Biochemist: How does a binder grip a surface where a few greasy side chains are scattered among hydroxyls, amides and charges? Polar groups give up water when covered and need something in return. That is the problem at this site on a DNA-binding transcriptional regulator of the ArsR family, from Alphaproteobacteria.

The target sequence is MTSPDPEAGDQQREAVALEALSALGQSTRLRIFRHLVTMAPEPQPAGGIADALGCLQNTLSTHLAILARAGLITGARDGRSILYAANFDGMRSLVNYLLEDCCAGRPEVCAPVFQQLEKGCGCAPAAPAARI

The starting minibinder, of 78 residues, is SGLSPFEAMEIIDMLLDAIENGELNEEILERMLAKMPERHRERFREKFNRLRRMLENGDDDDDIAFTGLDMAEAILAQ

A model of the two together, with the target as the first chain:
């Protein structure tokens, strides 16, 4: 598996995407990620995350480790604490993977999504079809 | 031979749910073991039973969290 084989590269990207989707496929981890998105760019200590979301301390570090391993958050040491932040490069890579071939057949479907992402869609309305 | 990311996460989420609910019982353990390759089952059982004892003894949340993380990392290493 050491050669630069295009099929191995596609399988590797799929595995990365599956890890990211699996990490987000649990309600606590989804809430953690969305919370860190809303707090961006200010990184948050684990205690602050626990307080904001009501997460139990005996599992929170494992949830955070899963998100970090998947590339969806980062942790950086600040003194005795680790501060966590959403990793927008990781989320962008996931979205790009999911949408990368969309324009090949139907560019009119993908264009509103890409325009919304360019405008910082974390603040955007829920649906692109809401235009009137 | 190994676990897919989805399979690994399913087991980990069963573990985290069991920790949060304080329900580390034999039925849940056997369900988790059935989902993993046999070569990993005895080591997982040993760690699960240690974690169960820690919860029963009222051990510190940080120690419980560390043990749970170690188990999750071992599952993900597959």

Structural biologist: The structures and binding effects we discuss are all computed predictions, not laboratory measurements. The binder meets the target with its first and fourth helices. Each step makes a mutation in the reference, meaning the best design so far, and is judged against it.

Biochemist: Does M9A bring about stronger binding than the starting design?

Structural biologist: No, predicted binding weakens greatly. Met9, in the binder's first helix, lies against the target's Ser22, Arg29 and Ile66, whereas alanine only grazes the first two. Neighbouring binder residues pick up contacts, but the fourth helix loses some packing on target Asn58 and a backbone hydrogen bond to Thr62. The long side chain probably helps seat the whole binder, and we keep it.

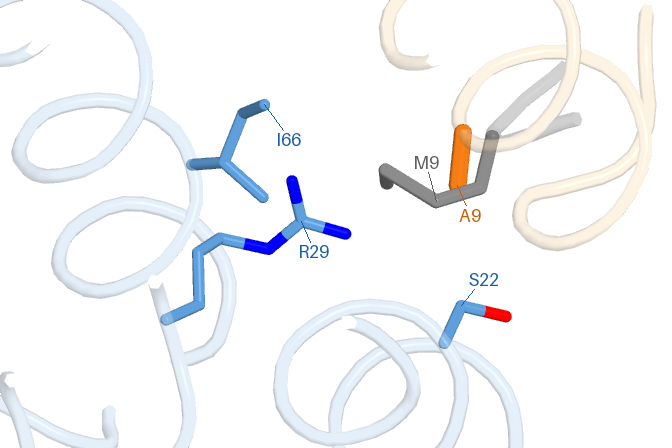
M9A beside target Ser22, Arg29 and Ile66, with the old side chain in gray, the new one in orange and the target residues in blue. Here and below, any dashes link polar atoms that lie close in one sampled model; a bond that most other predictions lack is treated as absent in the text.

Biochemist: True or false: A65V would boost affinity for the target.

Structural biologist: False; predicted affinity falls sharply. Ala65, in the binder's fourth helix, rests on Asn58 in a target loop. With valine, no reliable bound arrangement emerges. There may be too little room for a branched side chain, though that is only an inference.

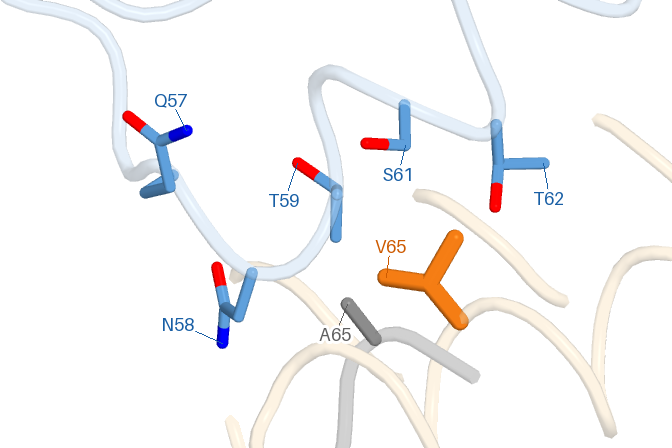
A65V with target Gln57, Asn58, Thr59, Ser61 and Thr62.

Biochemist: How does P5I stack up against the reference?

Structural biologist: Ahead of it in predicted binding, so it becomes the new reference. Pro5, early in the binder's first helix, contacts target Leu18. Isoleucine keeps that contact and also reaches Glu19. The larger hydrocarbon plausibly covers both the leucine and the nonpolar stem of the glutamate.

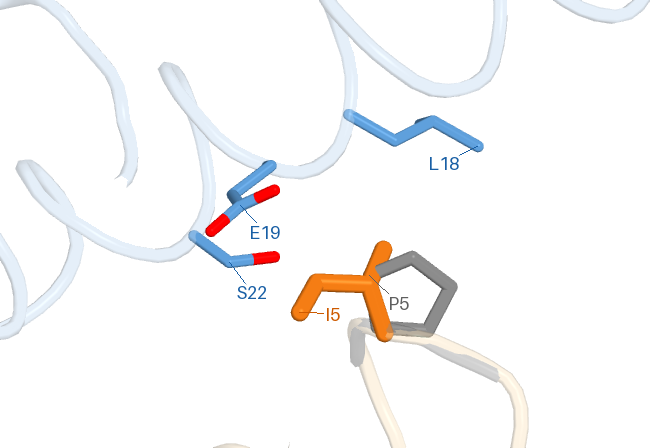
P5I with target Leu18, Glu19 and Ser22.

Biochemist: Assume A65D is introduced. Is binding predicted to drop?

Structural biologist: Yes, steeply. The methyl that rests on target Asn58 gives way to a larger, charged group, and the binder can no longer be placed with confidence. Since greasy valine and polar aspartate both do badly, size is the likeliest shared problem.

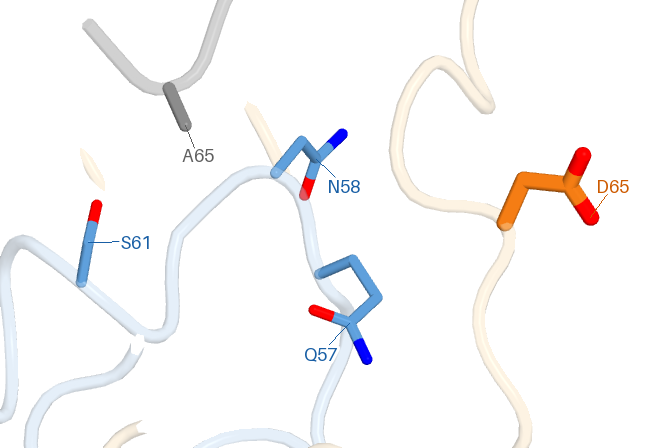
A65D laid onto the earlier design's pose, with target Gln57, Asn58 and Ser61.

Biochemist: Does E20T favour or disfavour binding?

Structural biologist: It strongly disfavours it in the predictions. Glu20, in the binder's first helix, lies against target Leu56 and Thr59 and hydrogen bonds to Thr59 and His63. The threonine variant has no convincing binding mode. Threonine can form hydrogen bonds too, but it is uncharged and probably too short to reach both partners.

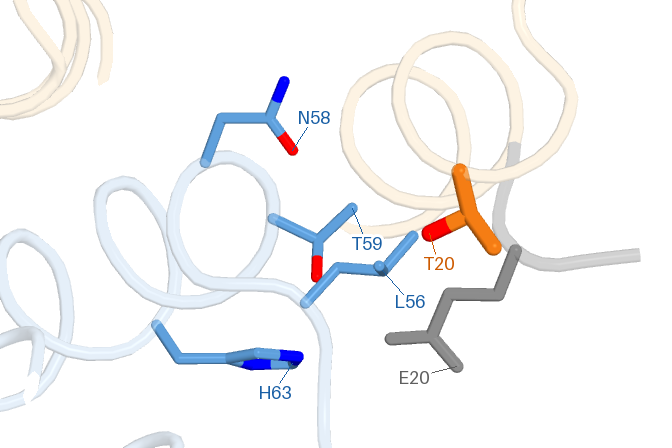
E20T with target Leu56, Asn58, Thr59 and His63.

Biochemist: Does F6V give stronger binding than the reference?

Structural biologist: Yes, stronger binding is predicted, and F6V is carried forward with P5I. Phe6, in the binder's first helix, only brushes target Ser22, while valine brushes both Leu18 and Ser22. Such light contacts don't really explain the gain, but the aromatic ring appears dispensable.

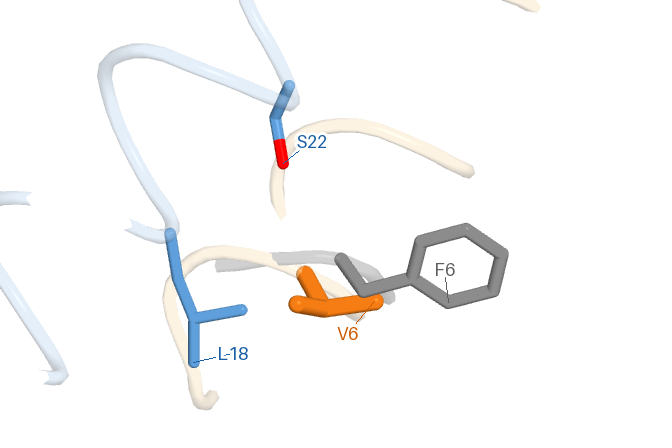
F6V with target Leu18 and Ser22.

Biochemist: True or false: G68A would raise affinity.

Structural biologist: True, computed affinity goes up, and G68A joins the reference. Gly68, in the binder's fourth helix, skims target Thr62, and alanine skims Asn58 as well. Elsewhere, binder Ile19 stops packing against target Asn58, and binder Leu69 against Thr62, so added contact is a poor explanation. Alanine favours a helix more than glycine does and may steady this stretch.

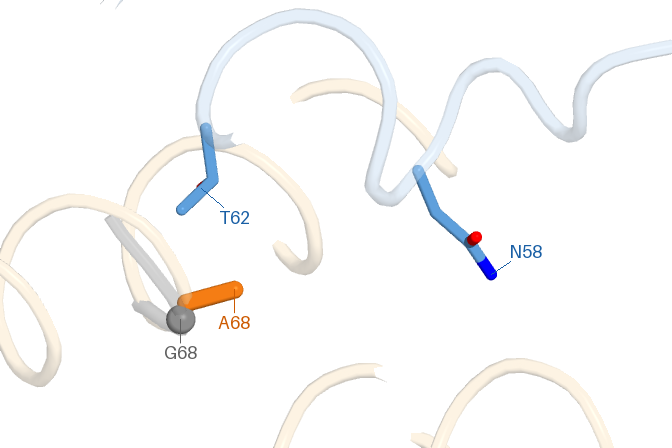
G68A with target Asn58 and Thr62.

Biochemist: How does A68D compare with that reference?

Structural biologist: Far behind it in predicted binding. Alanine sits just within reach of target Asn58 and Thr62, but aspartate yields no dependable complex. A carboxylate there might lose its water without finding a good partner, and aspartate is also a poorer helix former. Ala68 stays in the binder.

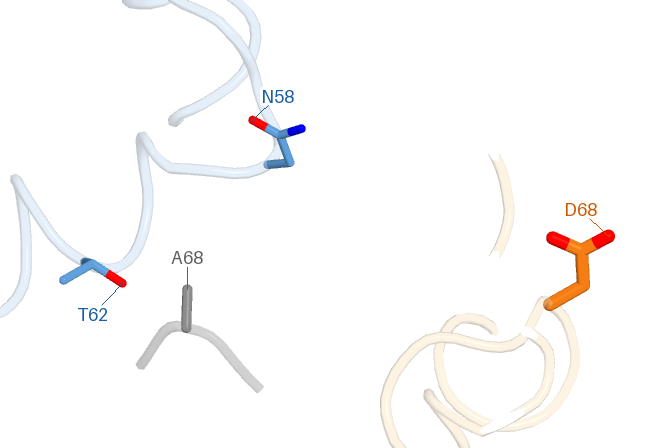
A68D laid onto the earlier design's pose, with target Asn58 and Thr62.

Biochemist: Suppose L16T is introduced. Is binding expected to drop?

Structural biologist: Yes, it is predicted to drop. Leu16, in the binder's first helix, nestles against target Thr59, Thr62 and His63. Threonine still meets Thr59 and His63 and makes a hydrogen bond to Thr62. Binder Ile5 and Ile12 find new contacts, but Ile5 leaves target Leu18, binder Asp13 leaves Gln26, and binder Glu20 loses its hydrogen bond to His63. The new bond apparently cannot repay those losses: even polar surroundings can suit a hydrocarbon.

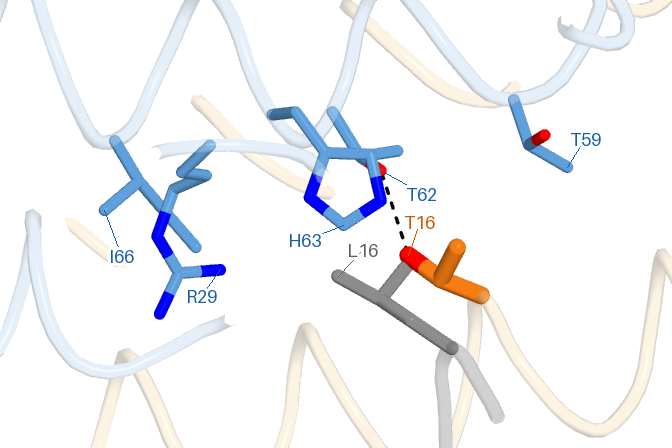
L16T with target Arg29, Thr59, Thr62, His63 and Ile66.

Biochemist: Would you say M9I favours or disfavours binding?

Structural biologist: Neither; predicted binding is about level, and the reference stands. Isoleucine contacts target Ser22 and Ile66, as methionine now does, although packing on target Leu18 and Gln26 is lost elsewhere. Set beside the alanine result, this suggests that binder position 9 needs hydrophobic bulk more than methionine itself.

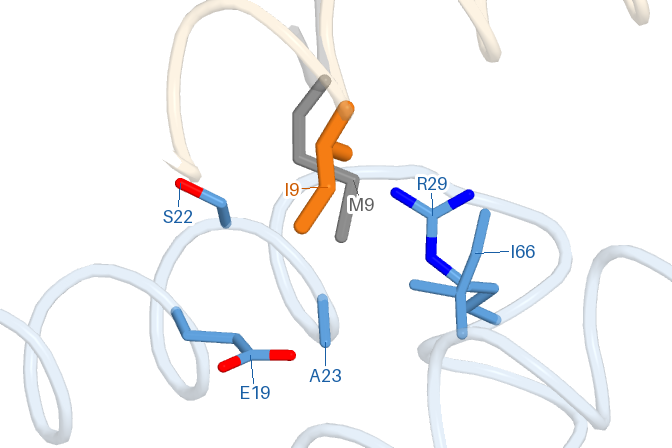
M9I with target Glu19, Ser22, Ala23, Arg29 and Ile66.

Biochemist: Does D13I strengthen binding?

Structural biologist: No, modelled binding is much weaker. Asp13, in the binder's first helix, leans on target Gln26 and forms a salt bridge with Arg29. With isoleucine, the binder's placement becomes uncertain. A hydrocarbon cannot pair with the arginine's charge, which is a likely cause.

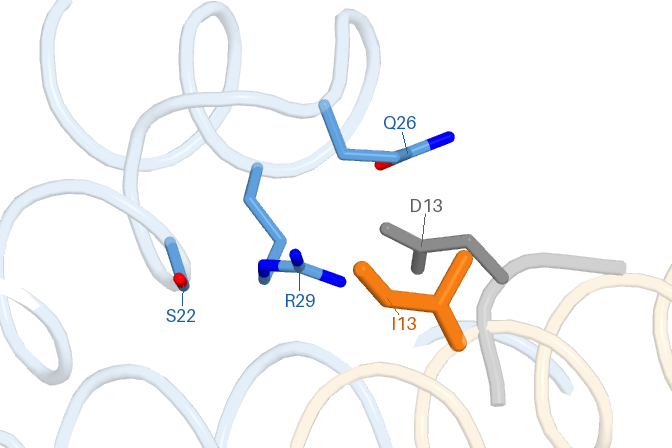
D13I with target Ser22, Gln26 and Arg29.

Biochemist: True or false: L55V would improve affinity.

Structural biologist: False; predicted affinity stays about level, so leucine remains. Leu55 belongs to the binder's third helix and only just reaches target Asn58. Valine has no consistent contact with the target, so that touch seems to be worth little.

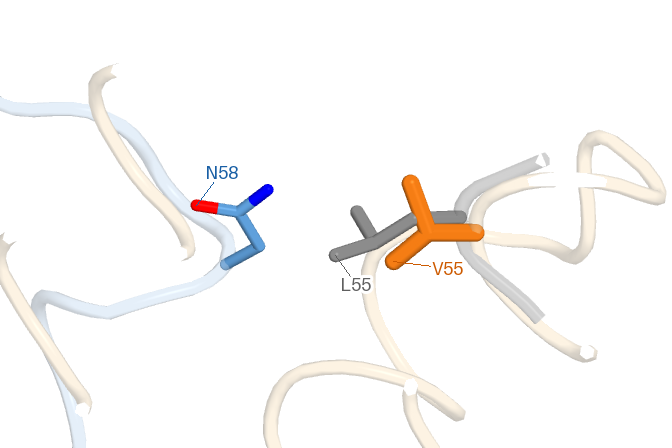
L55V with target Asn58.

Biochemist: And how does L55K measure up?

Structural biologist: Roughly level in predicted binding, and it is not adopted. Lysine grazes target Asn58 much as leucine does. Its charge can presumably stay in water at this fringe of the interface.

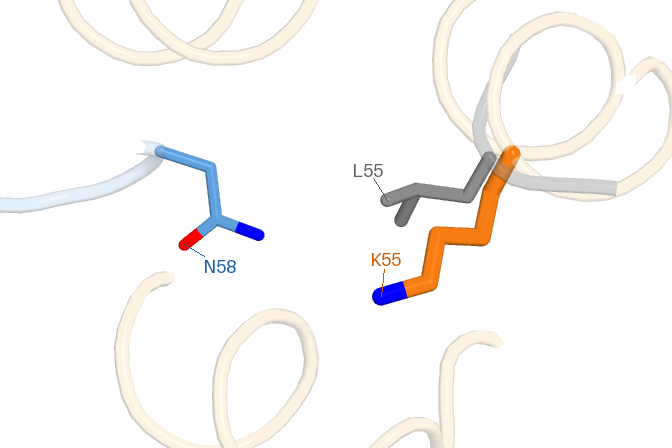
L55K with target Asn58.

Biochemist: Assume E20L is introduced. Does predicted binding fall?

Structural biologist: Yes, by a wide margin. Leucine might seem a natural partner for target Leu56, but it cannot make glutamate's hydrogen bonds to Thr59 and His63, and no trustworthy complex appears. I infer that the polar tip matters here.

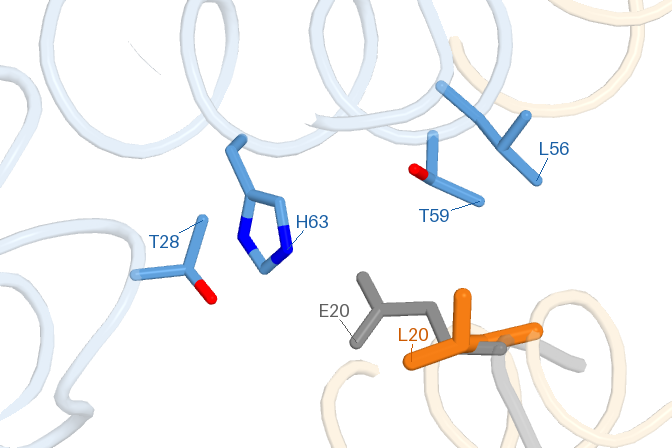
E20L with target Thr28, Leu56, Thr59 and His63.

Biochemist: Is L76I favourable or unfavourable for binding?

Structural biologist: Neither, by prediction, so the reference is unchanged. Leu76, in the binder's fourth helix, lies against target Arg69, and isoleucine does the same. Arginine has a hydrocarbon stem beneath its charge, which either isomer can probably cover.

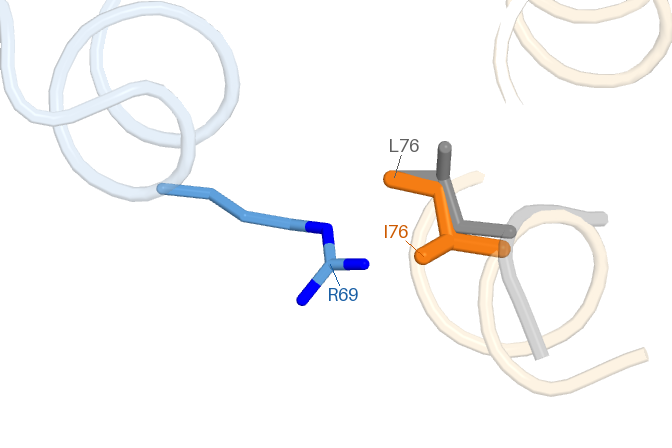
L76I with target Arg69.

Biochemist: Does I64Q lead to tighter binding?

Structural biologist: No, binding is predicted to be far weaker. Ile64, in the binder's fourth helix, presses on target Asn58. Glutamine could in principle pair with that amide, yet it makes no lasting target contact. The binder shifts position, and its Ile5 comes away from target Leu18. Isoleucine's packing may help fix the orientation of the whole binder.

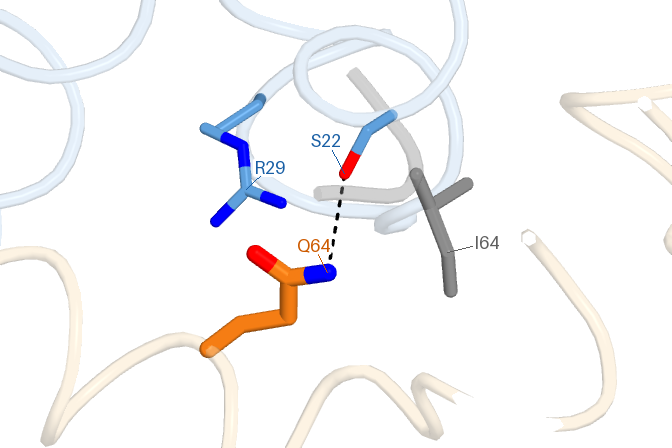
I64Q, with the old binder laid onto the new pose and target Ser22 and Arg29 drawn.

Biochemist: True or false: E20T would boost affinity now that the reference includes F6V and G68A.

Structural biologist: False; predicted affinity again falls a long way. This time there is an arrangement to inspect, and threonine scarcely reaches target Thr59. The packing on Leu56 and the hydrogen bonds to Thr59 and His63 are gone, which supports the idea that it is too short. With the leucine result, it suggests that both reach and chemistry count.

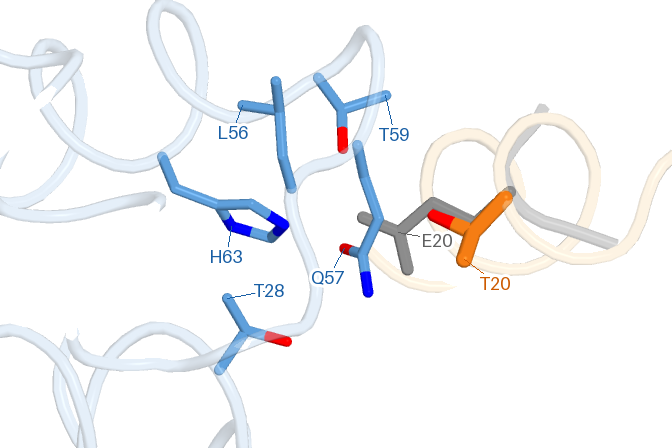
E20T with target Thr28, Leu56, Gln57, Thr59 and His63.

Biochemist: Where does L76K stand against the reference?

Structural biologist: Behind it in predicted binding. Lysine gives up leucine's packing on target Arg69 and forms a salt bridge with target Glu19, but that leaves its positive charge close to the arginine's. Repulsion and lost packing probably outweigh the new pairing.

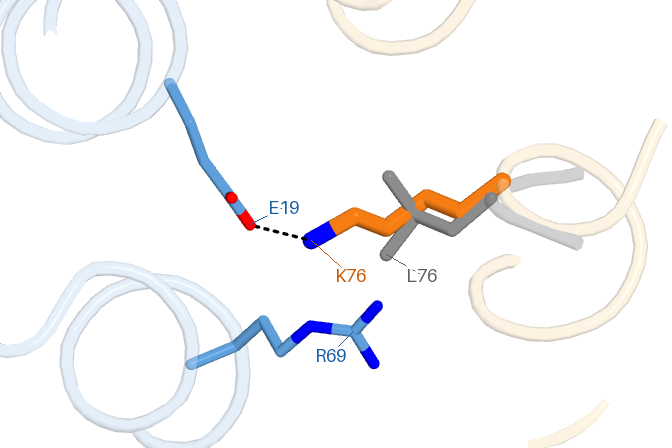
L76K with target Glu19 and Arg69.

Biochemist: If A72I is introduced, is binding predicted to drop?

Structural biologist: Yes, it is. Ala72, in the binder's fourth helix, lightly touches target Thr62. Isoleucine packs against that threonine, but the backbone hydrogen bond between binder Leu69 and target Thr62 disappears. The extra bulk may nudge the helix out of bonding range, and alanine is retained.

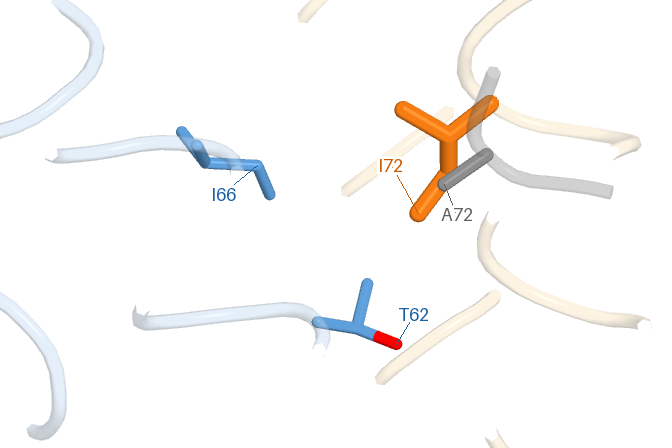
A72I with target Thr62 and Ile66.

Biochemist: Which design comes out best overall?

Structural biologist: The one carrying P5I/F6V/G68A. Its predicted binding is far better than the starting design's, and its interface is modelled with confidence.

Its sequence is SGLSIVEAMEIIDMLLDAIENGELNEEILERMLAKMPERHRERFREKFNRLRRMLENGDDDDDIAFTALDMAEAILAQ

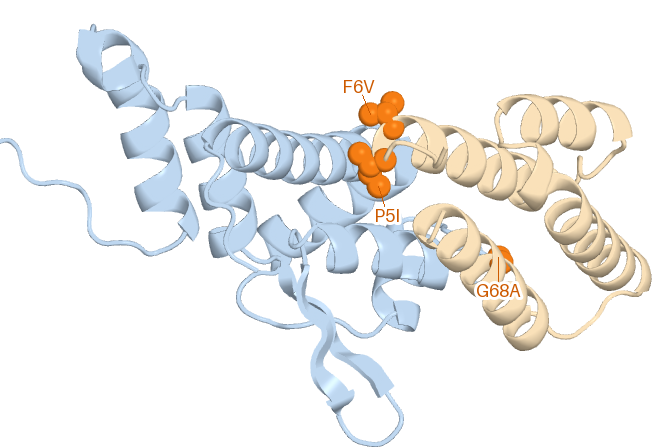
The whole final complex, with the target in pale blue, the binder in pale orange and the side chains of P5I/F6V/G68A as orange spheres.

Biochemist: So what does this target want from a binder?

Structural biologist: The predictions favour a first helix that combines hydrophobic packing with well-placed acids. The binder's Ile5 and Val6 cover target Leu18 in the final complex, with Ile5 also reaching Glu19. Binder position 9 wants bulk, methionine or isoleucine, against target Ser22 and Ile66, and position 16 suits leucine against Thr59, Thr62 and His63. Binder Asp13 pairs with target Arg29, while binder Glu20 hydrogen bonds to target Thr59 and His63.

On the binder's fourth helix, they favour Ile64 against target Asn58, alanine at positions 65, 68 and 72, an intact backbone hydrogen bond from Leu69 to target Thr62, and leucine or isoleucine at 76 against target Arg69. Binder position 55 tolerates both replacements tried.

They argue against replacing either acid with a hydrocarbon, shortening positions 9 or 20, enlarging those alanines, putting polar groups at 16 or 64, or placing a positive charge beside target Arg69. A new hydrogen bond or salt bridge has to be weighed against the packing it displaces.